# Fitting a Nanobody to a Helical Surface of a Recombinase

How can a binder cover hydrophobic side chains while also satisfying the polar groups among them? This site on a recombinase family protein from Kribbella poses that problem: its helices display leucines, a valine and a phenylalanine alongside a histidine, with charged loop residues nearby.

Target sequence: MTGKAPAVAYVNANLLITESEVTRVRESMARFADEWGYDLDRVHVEDRTSGRSAFNAMVTQLTAEDITTVLVPSLHHFAGIGHPVEVKNHLQLLTAGRVIPTGTT

Starting nanobody: QVQLVETGGGLVQPGGSLRLSCTASGFTFDIPYYTWYRQAPGKQRELVAVIRVSNGKTNYTDSVRGRFTISRDNTKNMVYLQMNSLKPEDTAVYYCNVPLDTSWGQGTQVTVSS

Predicted complex (target, then binder):
Amino acid sequence: MTGKAPAVAYVNANLLITESEVTRVRESMARFADEWGYDLDRVHVEDRTSGRSAFNAMVTQLTAEDITTVLVPSLHHFAGIGHPVEVKNHLQLLTAGRVIPTGTT
Amino acid sequence: QVQLVETGGGLVQPGGSLRLSCTASGFTFDIPYYTWYRQAPGKQRELVAVIRVSNGKTNYTDSVRGRFTISRDNTKNMVYLQMNSLKPEDTAVYYCNVPLDTSWGQGTQVTVSS
């Protein structure tokens, strides 16, 4: 909200075994956003039934709302889309912004 | 299914120019942005340029900024890459693409050699 930069997040839930792990990752990302001054608008979650639709929805949001920050637990979460570093570079070029791995520790 | 056809490649001397073209067909939804990639022999494919459809904003990788210009013709679903001041390092197969989950075309070869 006030004074915070907008951000979106991407999580590949296929890397996680349980719903409690997904919940913990989402909570960790929310804490990261709050601590570092990001207004985390939406967490796009890819699961076994979505293919790439959550990633595509995130890209649509980034371009429609001019959001320049993408949070991700680690770049490995992009592995279902393409080579993780290439996906990061693509998003950074598209938005003129940053992809930030948040980590969980 | 989206199909992409790249044309306009060729052999050119250092300092020369080429204009690449891309036609996209077979899609049922509006494409939100277009990209150009290139792949040199033995190297990973790299992103070169992007253009957003809704507002025309562009961005470029640092190695081509100021030399290459991406543009599009909204009426024909055509995307262009104007390449000026070409260097031997620009030698590659150039591909256009739409959002990451589309297949690749055959590309067009650009060779910059004295």

All structures and binding outcomes here are computed from models of the complex, not measured. Residues are numbered sequentially along each chain, without an antibody numbering scheme.

Initially, binder Y33 and Y37 hydrogen bond to target H90, while binder L47, V50 and N59 lie against target L93. Binder R52 and K57 pair with target D66, and binder L100 rests on target F55 and H90. Each mutant is made from, and compared with, the best design so far, called the template.

## The CDR1 and CDR2 face

According to the prediction, Y33→S with R52→Y makes the binder worse at holding the target. In the template, Y33 in CDR1 covers target V59, H90 and L94, while binder R52 in CDR2 forms a salt bridge with target D66 and a hydrogen bond to the target T63 backbone. The mutant has no reliable bound geometry, and the lost ring, the lost charge or both could be responsible.

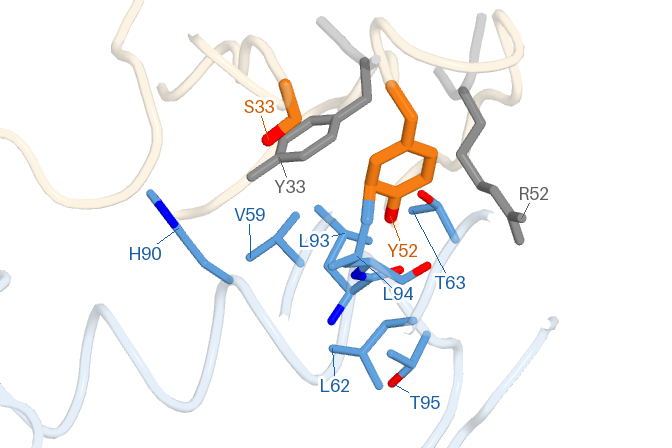
Y33→S and R52→Y near target V59, T63, H90 and L94, with old side chains gray, new ones orange and target residues blue. The close-ups each come from a single predicted structure, whose polar contacts are dashed; some don't hold up in repeat predictions, and the text doesn't count them.

If we introduce N59→D in CDR2, we see looser predicted binding. Asparagine lies against target L93 and hydrogen bonds to its backbone. Aspartate has a similar shape but no side-chain donor, a plausible cause, although the mutant's placement is uncertain.

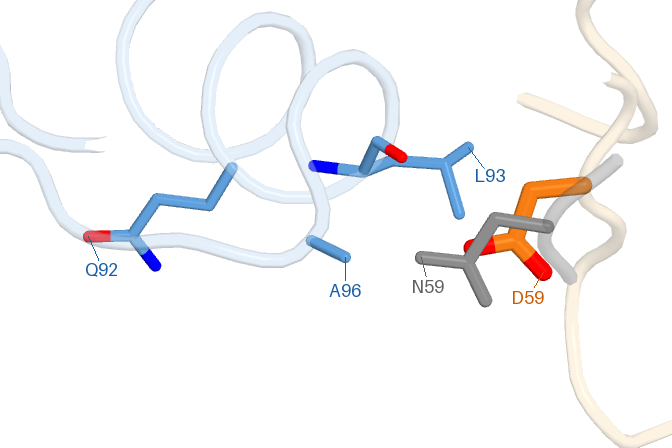
N59→D beside target Q92, L93 and A96.

Together, binder R52→K and D101→Y weaken modelled binding, leaving no well-defined complex. Lysine keeps the charge but lacks the flat guanidinium group that may let arginine engage target T63 and D66 at once. D101 in CDR3 has no persistent contact, yet its substitution may also contribute.

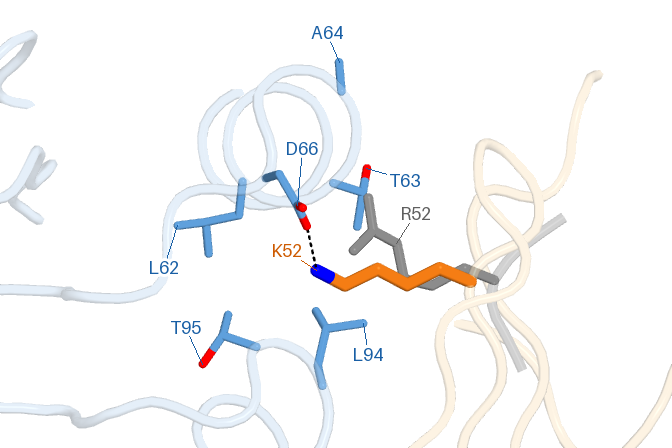
Binder R52→K near target T63, D66 and L94.

Against the target, the V50→L mutant is predicted to perform worse than the template. This CDR2 valine sits against target L93 and L94. Leucine is also hydrophobic but cannot be placed with confidence, suggesting that its longer shape fits poorly.

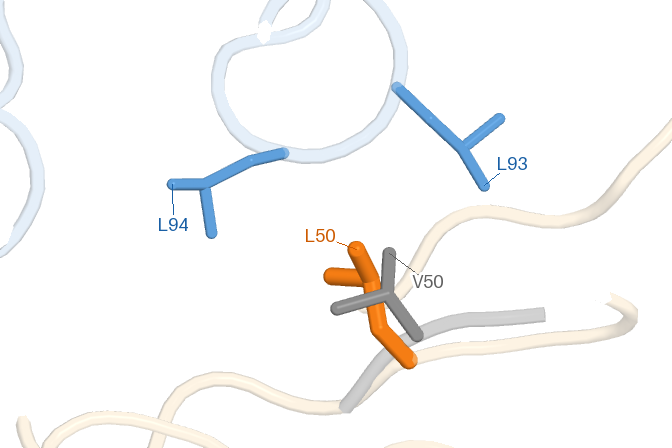
V50→L facing target L93 and L94.

For K57→D in CDR2, the computed consequence is a loss in binding. The lysine forms a salt bridge with target D66, so aspartate probably replaces attraction with repulsion, though its contacts remain unresolved.

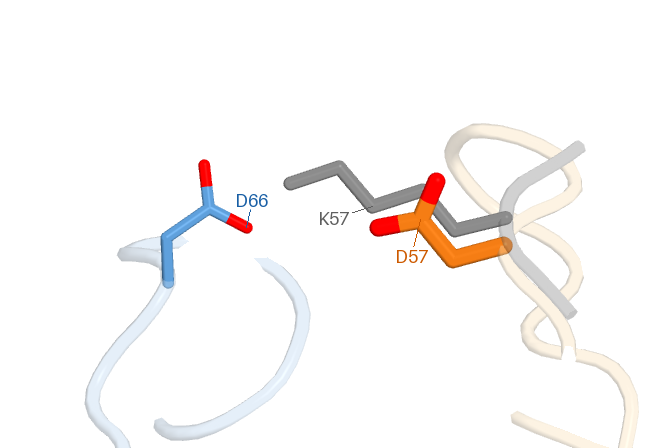
K57→D beside target D66.

Incorporating N59→W is expected to reduce affinity. The model finds no dependable arrangement, and the bulky indole may be unable to reproduce the small amide's hydrogen bond to the target L93 backbone.

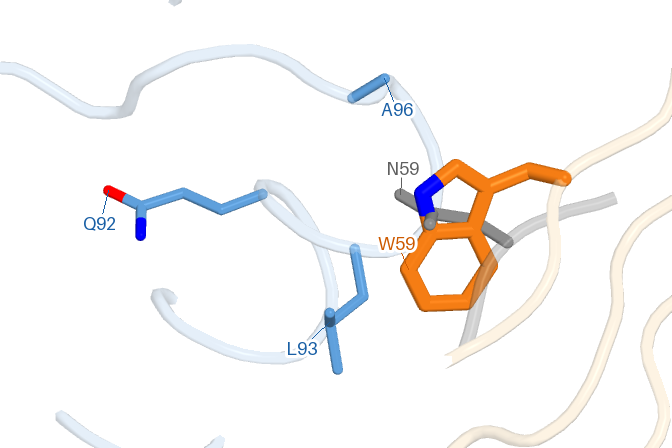
N59→W near target Q92, L93 and A96.

By the prediction, Y33→A leaves the binder with a poorer hold on the target. The bound orientation becomes uncertain, presumably because a methyl group can neither hydrogen bond to target H90 nor cover target L94 as a ring does.

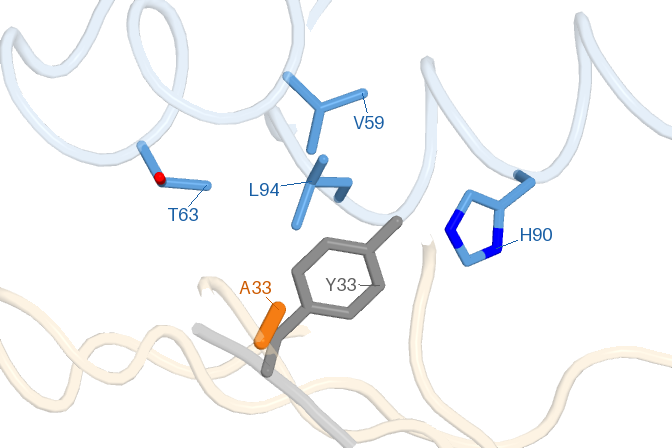
Y33→A among target V59, T63, H90 and L94.

## The CDR2 tip and the central contacts

If we introduce S54→V in CDR2, we see tighter predicted binding. Neither residue touches the target consistently. Elsewhere, the backbone of binder P99 gains a hydrogen bond to target R52, while binder V50 loses contact with target L94. These shifts do not clearly explain the gain. The S54→V mutant becomes the template.

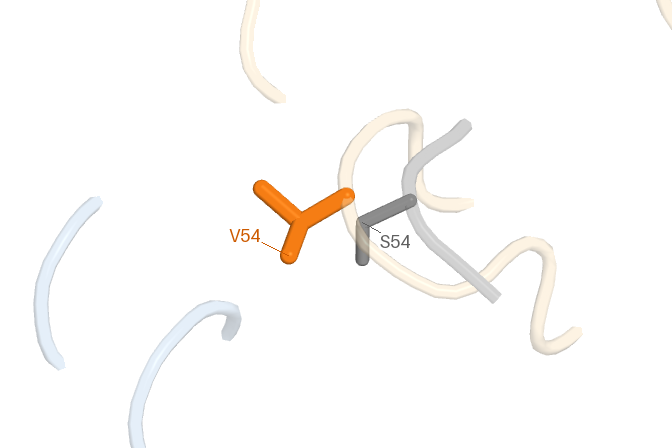
S54→V, with no target residue near enough to show.

Y33→H greatly weakens predicted binding. Histidine retains a ring and can hydrogen bond, but this mutant settles into no reliable pose. With the surrounding residues unchanged, the smaller ring may leave tyrosine's space against target V59 unfilled.

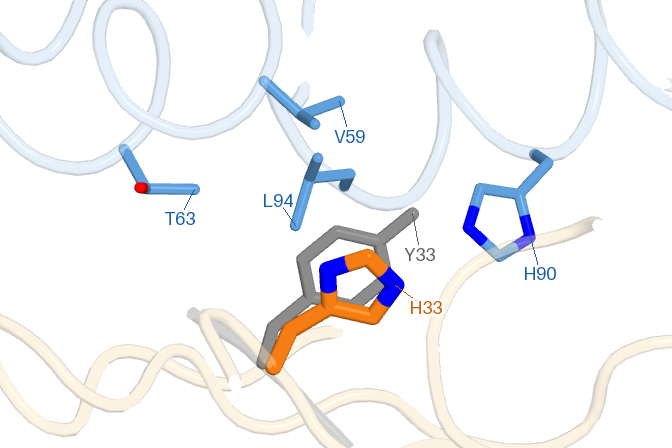
Y33→H laid onto the template's pose, near target V59, T63, H90 and L94.

Made with V54 present, the N59→W mutant performs far worse than the template in the model. Its position is again unresolved, consistent with an indole being a poor replacement for the amide at target L93.

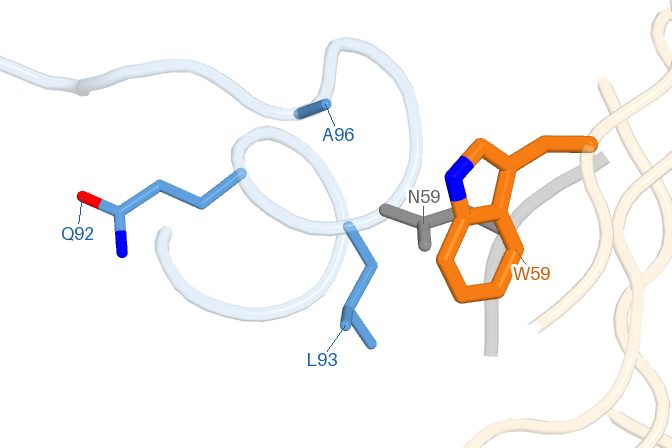
N59→W alongside target Q92, L93 and A96.

The computed consequence of combining Y33→S, V50→Q and N55→R is a large loss in binding. These substitutions remove the ring at target H90, put a polar group where valine meets target L93, and enlarge a CDR2 residue that only grazes target T63 and D66. No trustworthy complex emerges, and their effects cannot be separated.

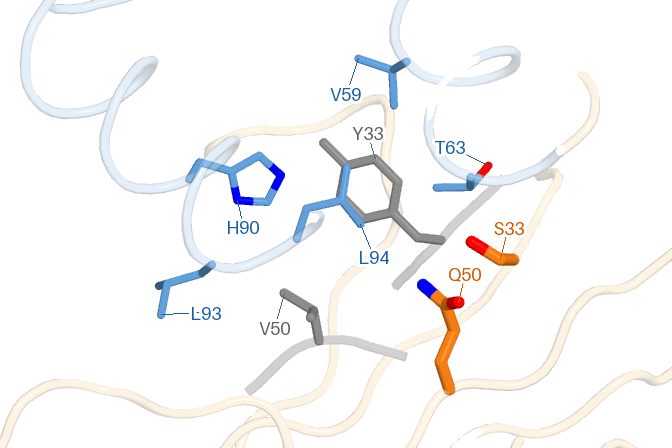
Y33→S and V50→Q near target V59, H90, L93 and L94.

Incorporating T35→Q with N59→D is expected to reduce affinity sharply, and the new contacts are uncertain. T35 in CDR1 only brushes target H90, where a longer glutamine might crowd the site. Losing the donor to the target L93 backbone could, however, be sufficient.

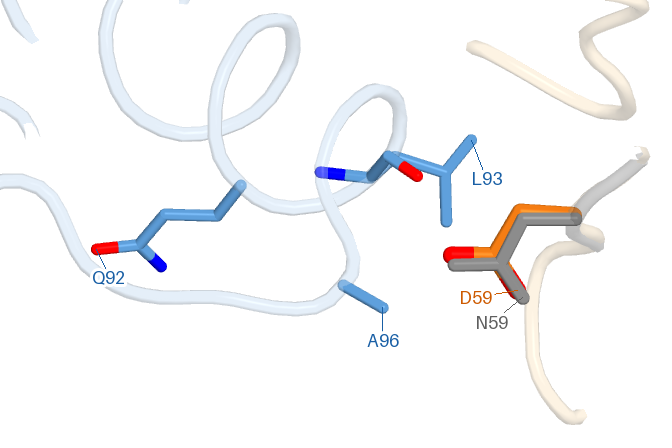
N59→D laid onto the template's pose, beside target Q92, L93 and A96.

According to the prediction, R52→Q makes the binder worse at holding the target. In this template, the arginine rests on target T63, pairs with D66 and hydrogen bonds to the L94 backbone. Glutamine, whose placement is unclear, is shorter and neutral, so it probably cannot serve all these partners.

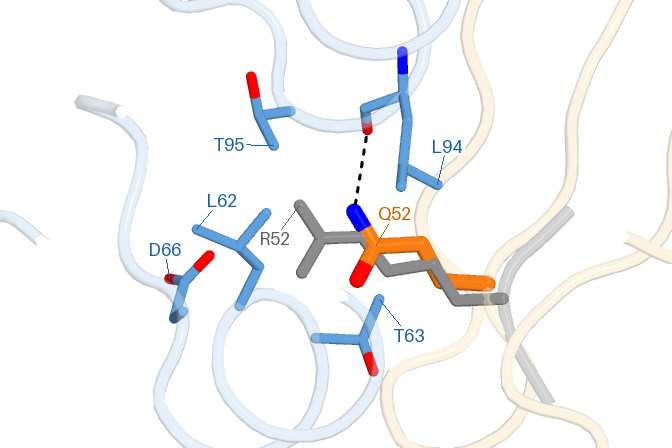
Binder R52→Q near target T63, D66 and L94.

If we introduce N59→D alone into this template, we see much looser predicted binding and again no settled pose. A large loss thus occurs without T35→Q, supporting the inference that the target L93 backbone needs a donor.

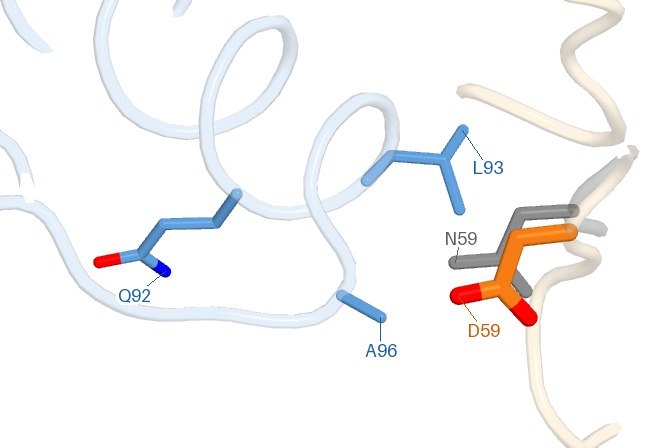
N59→D facing target Q92, L93 and A96.

## CDR3 and the neighbouring CDR1

L100→E in CDR3 greatly weakens modelled binding. Leucine contacts target F55, I81 and H90, and its backbone hydrogen bonds to target R52. The mutant cannot be positioned reliably, probably because burying a carboxylate in this largely nonpolar patch is costly.

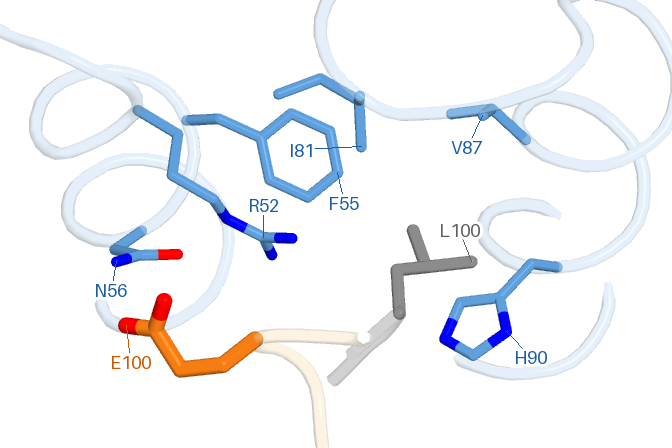
L100→E laid onto the template's pose, among target R52, F55, I81 and H90.

Against the target, the mutant combining P32→V, Y33→H and L100→F is predicted to perform far better than the template. F100 keeps leucine's contacts and also reaches target V59, V87 and L91. H33 still hydrogen bonds to target H90 and lies against L94, but gives up V59. In the same loop, V32 only skims target V59 and T60, as proline did T60 and T63, while binder T35 now presses against target H90.

Y33→H alone is strongly unfavorable, so context matters. Phenylalanine may fill the space that tyrosine vacates at target V59, although no mutant isolates its contribution. All three substitutions pass into the template.

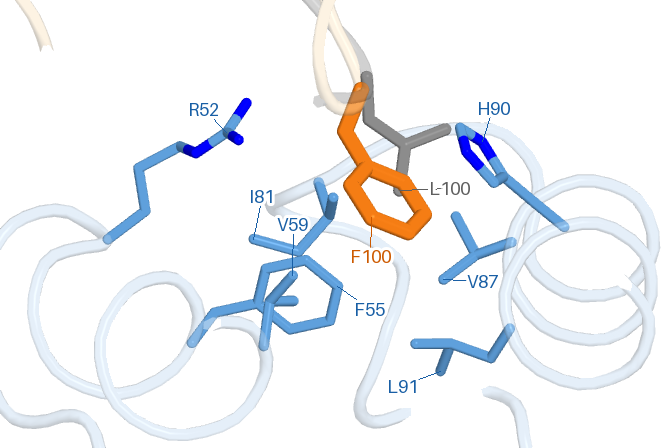
L100→F among target F55, V59, I81, V87, H90 and L91.

For P99→N with D101→G, the computed consequence is a large gain in binding. N99 loses proline's backbone hydrogen bond to target R52 and only grazes target H90, while position 101 still has no lasting contact. Elsewhere, binder V32 meets target T63, binder L47 reaches target N89, and binder T35 trades packing for a hydrogen bond to target H90. Binder F100 loses contact with target V87.

The substituted residues' own contacts do not explain the gain. Removing a proline and adding a glycine may let CDR3 relax so that the whole face seats better. Both substitutions are kept.

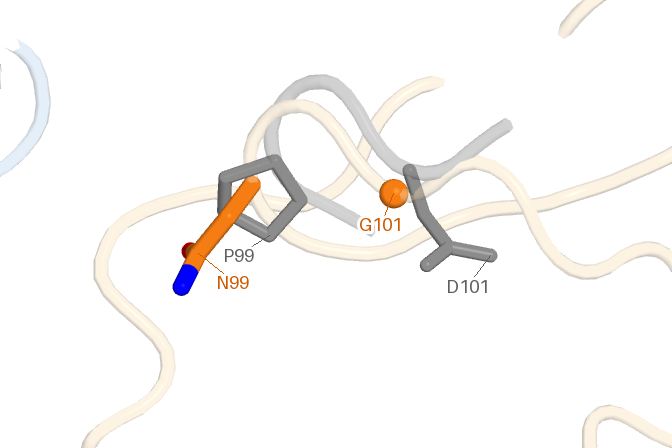
P99→N and D101→G, with no target residue near enough to show.

## The interface as a whole

The best design carries P32→V, Y33→H, S54→V, P99→N, L100→F and D101→G. Its interface is modelled with confidence, and it is predicted to bind far better than the starting nanobody.

Final sequence: QVQLVETGGGLVQPGGSLRLSCTASGFTFDIVHYTWYRQAPGKQRELVAVIRVVNGKTNYTDSVRGRFTISRDNTKNMVYLQMNSLKPEDTAVYYCNVNFGTSWGQGTQVTVSS

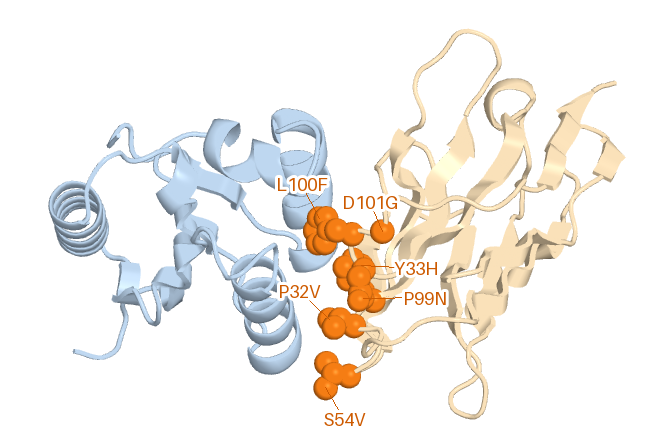
The final complex, with the target pale blue, the binder pale orange and side chains that differ from the start as orange spheres.

The predictions favor a hydrophobic side chain at binder position 100, facing target F55, V59, I81 and L91, and a hydrogen-bonding ring at binder position 33, joining T35 and Y37 around target H90. Histidine serves at 33 in the company of V32 and F100, whereas tyrosine is preferred with P32 and L100. In CDR2, they favor compact V50 against target L93 and L94, positive R52 and K57 beside target D66, and the N59 amide at the target L93 backbone. Binder V54 and the N99 and G101 pair appear to help indirectly.

The predictions disfavor acidic residues at binder positions 57, 59 and 100, extra bulk at 50 or 59, a small side chain at 33, and replacement of the arginine at 52.